# Nanobody variants against a DUF2314 domain-containing protein

Target, a DUF2314 domain-containing protein from Hymenobacter: MPARLVGTELAAIVHDVDATLAQPIRQARQKLSSVKKRYAAGLPAGQTLYLTTRIFDSDGQFEQVFVRVSSWQDKIVTGTLANKLEAVHEYQPNQSITFPEQAVLDWTITAADGQEEGNYVGKFIDRLQSKGKE

Starting nanobody, numbered sequentially along the chain: EVQLVESGGGVVQPGRSLRLSCAASGFPFSLFSMHWVRQAPGKGLEWIGNISRGGGTNYNPSLKSLVTISRDDSTNTLYLQMNSLRAEDTAIYYCARYLGYHPSSDGLLDSWGKGTLVTVSS

Predicted starting complex, target first:
Amino acid sequence: MPARLVGTELAAIVHDVDATLAQPIRQARQKLSSVKKRYAAGLPAGQTLYLTTRIFDSDGQFEQVFVRVSSWQDKIVTGTLANKLEAVHEYQPNQSITFPEQAVLDWTITAADGQEEGNYVGKFIDRLQSKGKE
Amino acid sequence: EVQLVESGGGVVQPGRSLRLSCAASGFPFSLFSMHWVRQAPGKGLEWIGNISRGGGTNYNPSLKSLVTISRDDSTNTLYLQMNSLRAEDTAIYYCARYLGYHPSSDGLLDSWGKGTLVTVSS
């Protein structure tokens, strides 16, 4: 299946569905231009850049996914889906997709040992779990 | 701490229906995809299906006509409805949380309940 651009729906979805995640998404996006420059300069060996976006099926269901970036040129991202897909059946695992930079919700740089930089959404979720209730 | 507790198992006759529940606590349940998995005696794990945070479901094709997964985010509860039960549906049934917020996790089911036993016997 050809990649579906998610940018036309991004602002409405981010504001309406993910109010809980709005703050970590905002934090991630504030650093996106610097991440792009780092990617363009070449990441150190063993590091991988993932960008977080949403994909939609023809019924309007969505899935928030990690995309392993292969190209980021002229505000267009191309990469492969890194998730086991849970809800959006019209895509395949490891499928190549192309989407506008404005559809990016988060970024994650992994090292070979699994350490993560970025991933503001994932770290936010981890903090909710580890803190419990006061 | 993450806790998942299955309930609703027991001995049932073939052809009957059964609804299992999974009570979740210690994490923001509504933000996670949840799965059901079973293990029949002497067999490996068999994936039943999942339900995403948006309510979309995906099922093992071999079980699709027999099962329905639902969730109630207001009570942090996951459900498995099973119909037309057969002897081969005898298994321990587990609920599990999909760890989908870290790319290094690669679809890991990171938290599991202890399971509830369903025995289908005449």
């Amino acid at each position: 299946m050809p990649a579906r651009l998610v940018g036309t729906e991004l602002a409405a979805i981010v504001h309406d569905v993910d109010a809980t995640l709005a703050q970590p998404i905002r934090q991630a996006r504030q650093k996106l231009s610097s991440v792009k420059k780092r990617y363009a300069a070449g990441l150190p060996a063993g590091q991988t850049l993932y960008l977080t976006t949403r994909i939609f099926d023809s019924d309007g269901q969505f899935e928030q996914v990690f995309v392993r970036v292969s190209s980021w040129q002229d505000k267009i991202v191309t990469g492969t889906l890194a998730n086991k897909l849970e809800a959006v059946h019209e895509y395949q695992p490891n499928q190549s997709i192309t989407f506008p930079e404005q559809a990016v919700l988060d970024w994650t740089i992994t090292a070979a040992d699994g350490q993560e930089e970025g991933n503001y959404v994932g770290k936010f979720i981890d903090r909710l779990q580890s803190k419990g209730k006061e | 701490e993450v806790q998942l507790v299955e309930s609703g198992g027991g001995v049932v006759q073939p052809g009957r229906s059964l609804r299992l529940s999974c009570a979740a606590s210690g994490f923001p349940f509504s933000l996670f995809s949840m799965h059901w998995v079973r293990q029949a005696p002497g067999k490996g794990l068999e994936w039943i299906g999942n339900i995403s945070r948006g309510g979309g479901t995906n099922y093992n094709p071999s079980l699709k006509s027999l099962v329905t997964i639902s969730r109630d985010d207001s009570t942090n509860t996951l459900y498995l409805q099973m119909n037309s039960l057969r002897a081969e549906d005898t298994a321990i049934y587990y609920c599990a949380r999909y760890l989908g917020y870290h790319p290094s996790s690669d679809g890991l089911l990171d938290s599991w309940g202890k399971g509830t036993l369903v025995t289908v016997s005449s």

All structures and outcomes here are predicted by a model, and none comes from experiment.

## F27Y/L99N

The F27Y/L99N mutant scores far above the starting nanobody and becomes the current lead. In CDR1, Y27 rests against target Q129 as F27 did. In CDR3, neither L99 nor N99 holds a lasting contact with the target. Both replacements add polarity, but the contacts do not explain the gain, and neither can be credited alone.

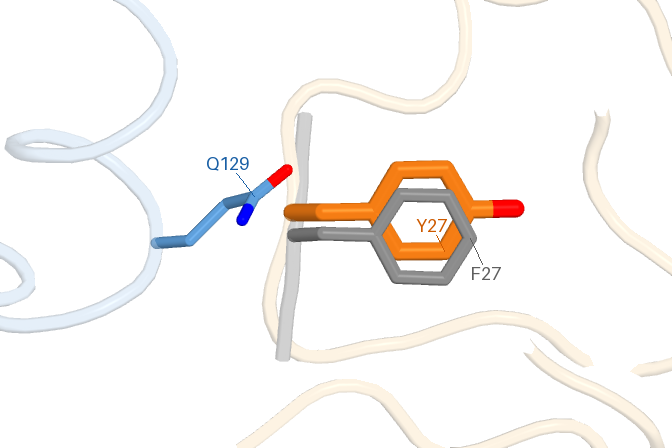
F27Y beside target Q129, with the old side chain in gray, the new one in orange and the target in blue. Here and below, any dashes link polar atoms that lie close in one sampled model; the text follows the consensus of the predictions, so the two can differ.

## S33N

S33N ranks about level with the current lead and is not kept. Serine and asparagine at this CDR1 position both hydrogen-bond to target E86, which suggests that either small donor satisfies the carboxylate.

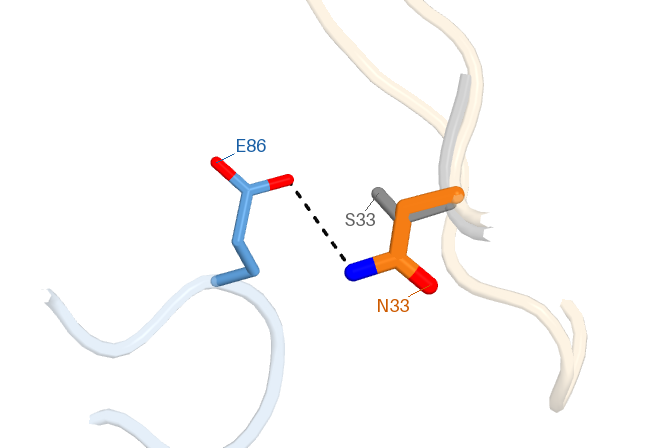
S33N with target E86.

## S33R/N50E/R53G/Y98R

The S33R/N50E/R53G/Y98R mutant is inferior by the score and is set aside. R33 trades the hydrogen bond to target E86 for a salt bridge with target E63. In CDR2, N50 bonded to the backbone and side chain of E86, whereas E50 only grazes that loop, and G53 gives up contact with target F62. In CDR3, R98 retains little of the tyrosine's packing against E86. Binder H35 and N58 also lose their bonds to E86, so a likely cause is the collapse of this polar network, perhaps worsened by placing one glutamate near another.

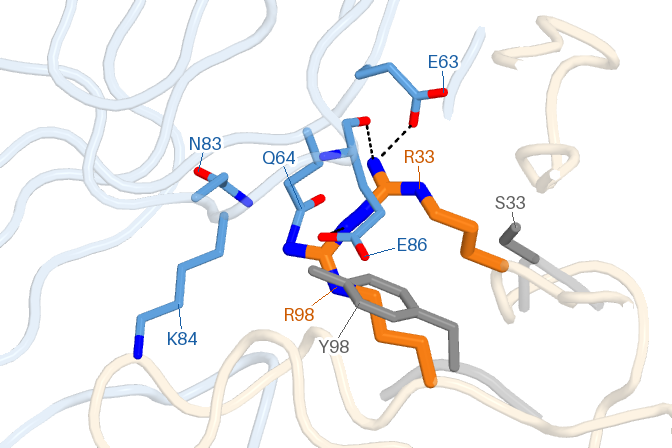
Y98R and S33R with target E63, N83, K84 and E86.

## G26H/R53I/G54M/D106I

G26H/R53I/G54M/D106I ranks better and takes over as the current lead. In CDR2, I53 keeps the contact with target F62 while removing a positive charge close to target R54. M54 reaches target L10, I13, Q61 and F62, a largely nonpolar patch that glycine left unused. In CDR3, I106 lies against target F66, A82 and N83 and forms a backbone hydrogen bond with K84, where aspartate made only passing contact. H26 in CDR1 stays marginal, like the glycine before it. Added hydrophobic burial and relief of repulsion are plausible reasons, though this mutant cannot separate them.

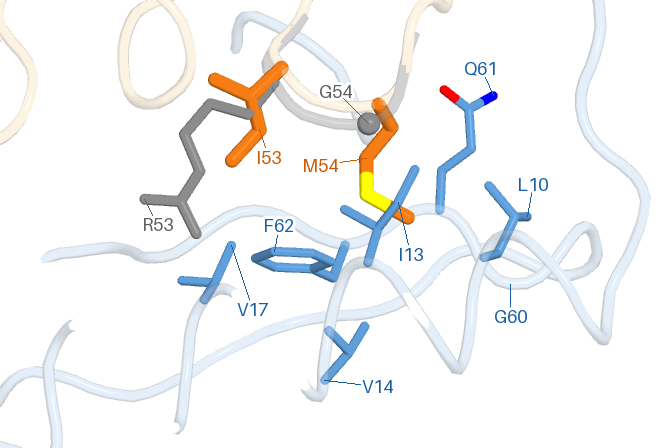
G54M and R53I with target L10, I13, Q61 and F62.

## H26G/T57A/H102Y/G107F

By the model, H26G/T57A/H102Y/G107F is far less likely to bind, and it is dropped. It cannot be placed reliably on the target, so only the old contacts offer clues. In the current lead, H26, T57 and G107 touch the target lightly if at all, while H102 in CDR3 hydrogen-bonds to target E116, N119 and D126. H102Y is therefore the main suspect, although a phenylalanine in place of G107 could also distort CDR3.

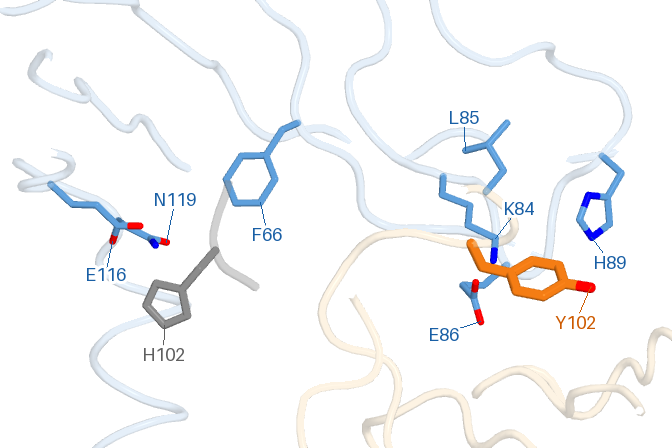
H102Y laid onto the current lead's pose, with target residues including F66, E116 and N119.

## Y27S/R97E/Y98Q/H102Q

Y27S/R97E/Y98Q/H102Q scores far below the current lead, which stays. The mutant's pose is uncertain, and every replaced residue had a partner. Y27 lay against target Q129, R97 hydrogen-bonded to that same glutamine, Y98 engaged target K84 and E86, and H102 held its polar site. Removing rings and reversing a charge may disturb several of these contacts together.

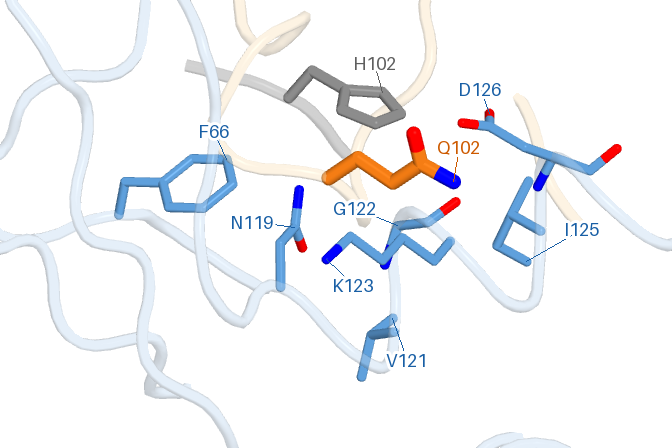
H102Q overlaid on the current lead's pose, near target N119, G122 and D126.

## Y98N/P103T

The Y98N/P103T mutant ranks far worse and is discarded. No dependable complex emerges. In the current lead, Y98 bonds to the backbone of target K84 and leans on E86, while P103 nestles against target Y50, F66, T108 and T110. Asparagine offers less packing surface than tyrosine, and threonine lacks the ring with which proline restrains a loop. Either loss could unsettle CDR3.

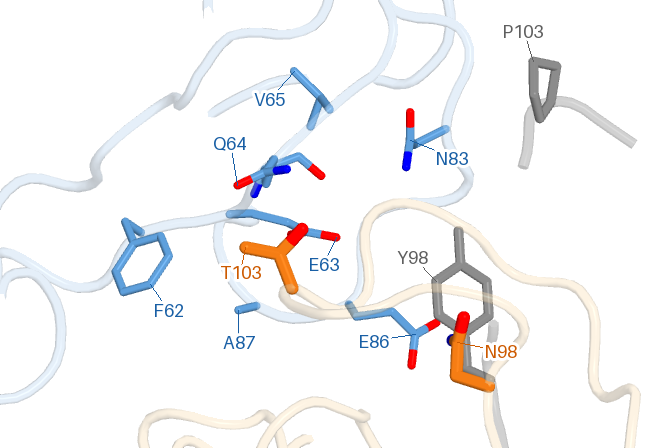
P103T and Y98N set on the current lead's pose, with target Q64, V65, N83 and E86.

## I106D

Restoring aspartate with I106D leaves the ranking essentially unchanged, and the current lead keeps I106. D106 has no persistent partner, so the packing against target F66, A82 and N83 and the backbone bond to K84 all disappear. These contacts appear dispensable, which suggests that the earlier gain came mainly from among G26H, R53I and G54M.

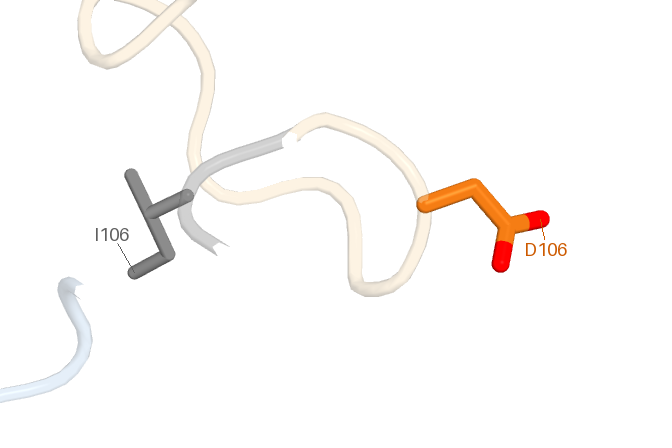
I106D, with the earlier binder laid onto the new pose and no target residue near enough to draw.

## L31D

L31D alone makes the nanobody far inferior by the score, so leucine stays. In the current lead, this CDR1 residue only brushes target V17, T20 and I125, yet with aspartate the model finds no trustworthy pose. A carboxylate is probably costly beside this mostly nonpolar helical surface, with target D18 also nearby. Even a light contact can restrict which chemistry a position accepts.

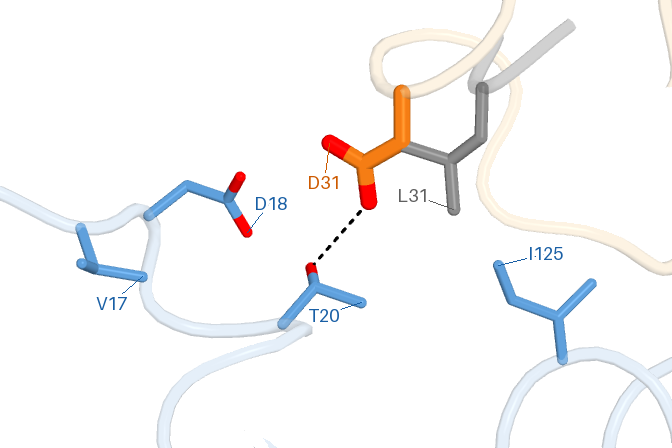
L31D with target V17, D18, T20 and I125.

## Y27F/H102Y

Y27F/H102Y scores far below the current lead and is not carried forward. Its placement on the target is unresolved. Phenylalanine at position 27 already met target Q129 in the starting nanobody, so suspicion falls more on H102Y, whose longer phenol is unlikely to reproduce the imidazole's hydrogen-bond geometry. Y27F may still contribute, since it undoes part of the first gain.

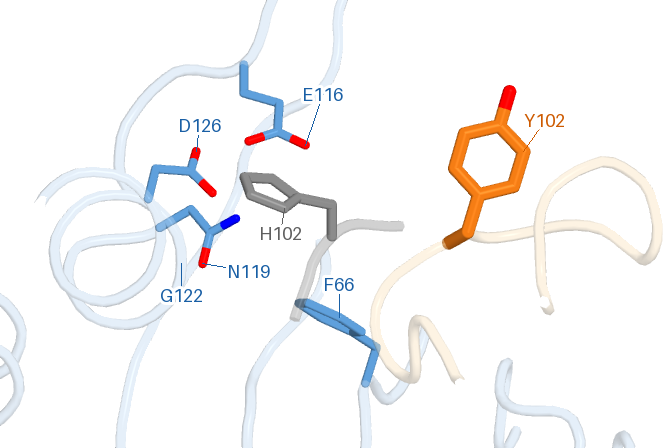
H102Y superposed on the current lead's pose, among target E116, N119, G122 and D126.

## G100Q

With G100Q the score hardly moves, and glycine is retained. G100 in CDR3 skims target F66 and N83, and glutamine adds only a faint contact with Q64. The position seems to have room for a side chain without rewarding this one.

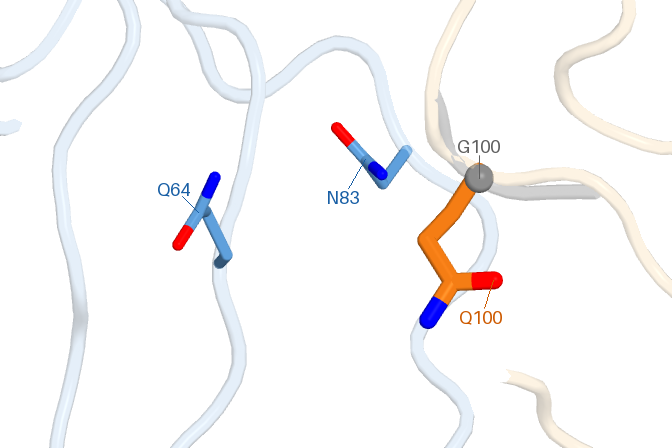
G100Q with target Q64 and N83.

## Y98H

The Y98H mutant is more likely to bind, by the model, and becomes the current lead. Histidine preserves the packing against target E86 but loses the hydrogen bond to the K84 backbone, and binder I106 loses its own bond to K84 too. A smaller polar ring may sit more comfortably beside the glutamate, though no new contact accounts for the improvement.

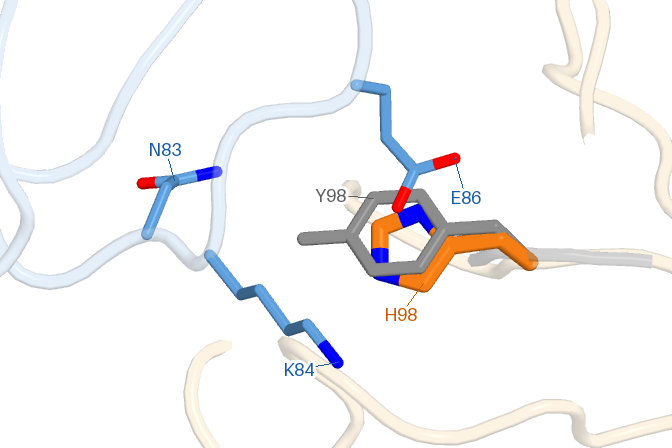
Y98H with target N83, K84 and E86.

## M54I/H102W

M54I/H102W ranks far worse, leaving the current lead in place. The model settles on no convincing arrangement. Branched isoleucine may fit the patch at target L10, I13 and F62 less well than flexible methionine, and tryptophan is probably too bulky for the site formed by target E116, N119 and D126. The result matches the other H102 mutants, but the two effects remain entangled.

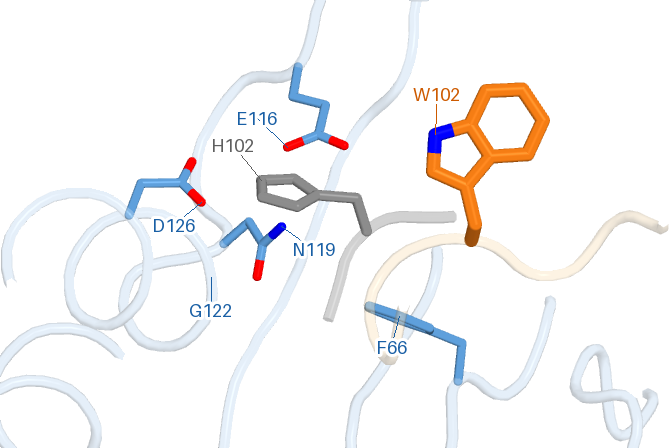
H102W placed on the current lead's pose, with target F66, E116, N119 and D126.

## Y101A

The single replacement Y101A is far inferior by the score and is not adopted. This CDR3 residue keeps its backbone hydrogen bond to target N119, but alanine no longer covers target V121 and I125. Since the bond survives, the loss points to the aromatic ring and its burial against the helix.

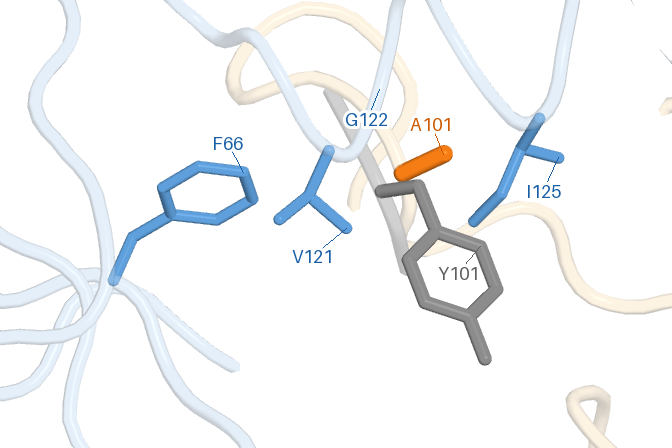
Y101A with target F66, V121, G122 and I125.

## S33Y/S52R/G56L/H102Y

S33Y/S52R/G56L/H102Y scores far below the current lead and is set aside. Every replacement adds bulk, and the predicted complex is unreliable. Before the change, S33 bonded to target E86, S52 sat against A87, G56 lay just within reach of Q61, and H102 occupied its polar site. Crowding is plausible, although H102Y, shared with other poorly ranked mutants, might suffice.

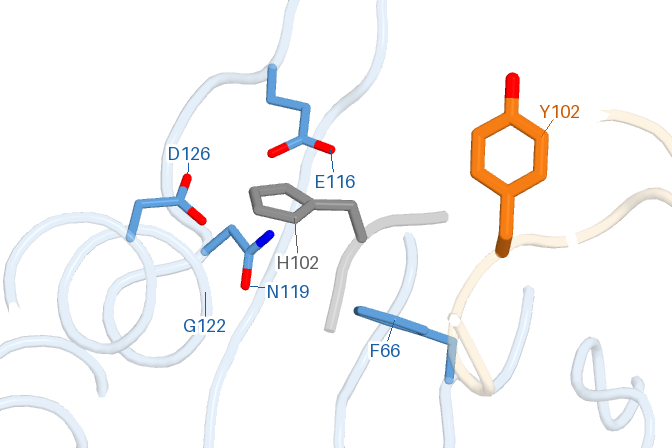
H102Y mapped onto the current lead's pose, beside target F66, E116, N119 and D126.

## The resulting design and what the target favors

The best design overall carries G26H/F27Y/R53I/G54M/Y98H/L99N/D106I. It ranks far better than the start, and its interface is predicted with confidence.

Final nanobody: EVQLVESGGGVVQPGRSLRLSCAASHYPFSLFSMHWVRQAPGKGLEWIGNISIMGGTNYNPSLKSLVTISRDDSTNTLYLQMNSLRAEDTAIYYCARHNGYHPSSIGLLDSWGKGTLVTVSS

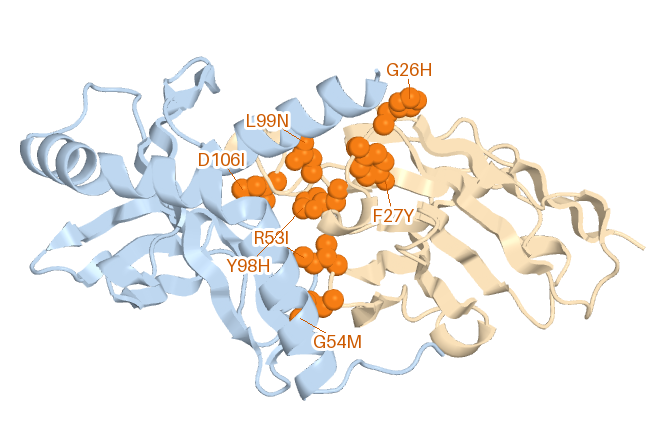
The whole final complex, with the target in pale blue, the binder in pale orange and side chains that differ from the start as orange spheres.

The predictions favor a CDR3 with an aromatic ring at 101 against target V121 and I125, histidine at 102 among target E116, N119 and D126, and proline at 103 against target Y50 and F66. The evidence for Y101 is direct. Every mutant lacking H102 or P103 ranks far worse, but each also carries other replacements.

Around target E86, the model favors compact hydrogen-bond donors at binder positions 33, 35 and 50, and histidine over tyrosine at 98. Hydrophobic side chains at 53 and 54 appear to suit the patch around target F62, while Y27 and N99 are supported as a pair. Positions 100 and 106 tolerate the alternatives tried.

The predictions argue against an acid at 31, against trimming Y101 and, less directly, against bulkier rings at 102 or large or charged side chains around target E86. Extra contacts are not always rewarded: the hydrogen bonds to target K84 can be lost with no predicted penalty.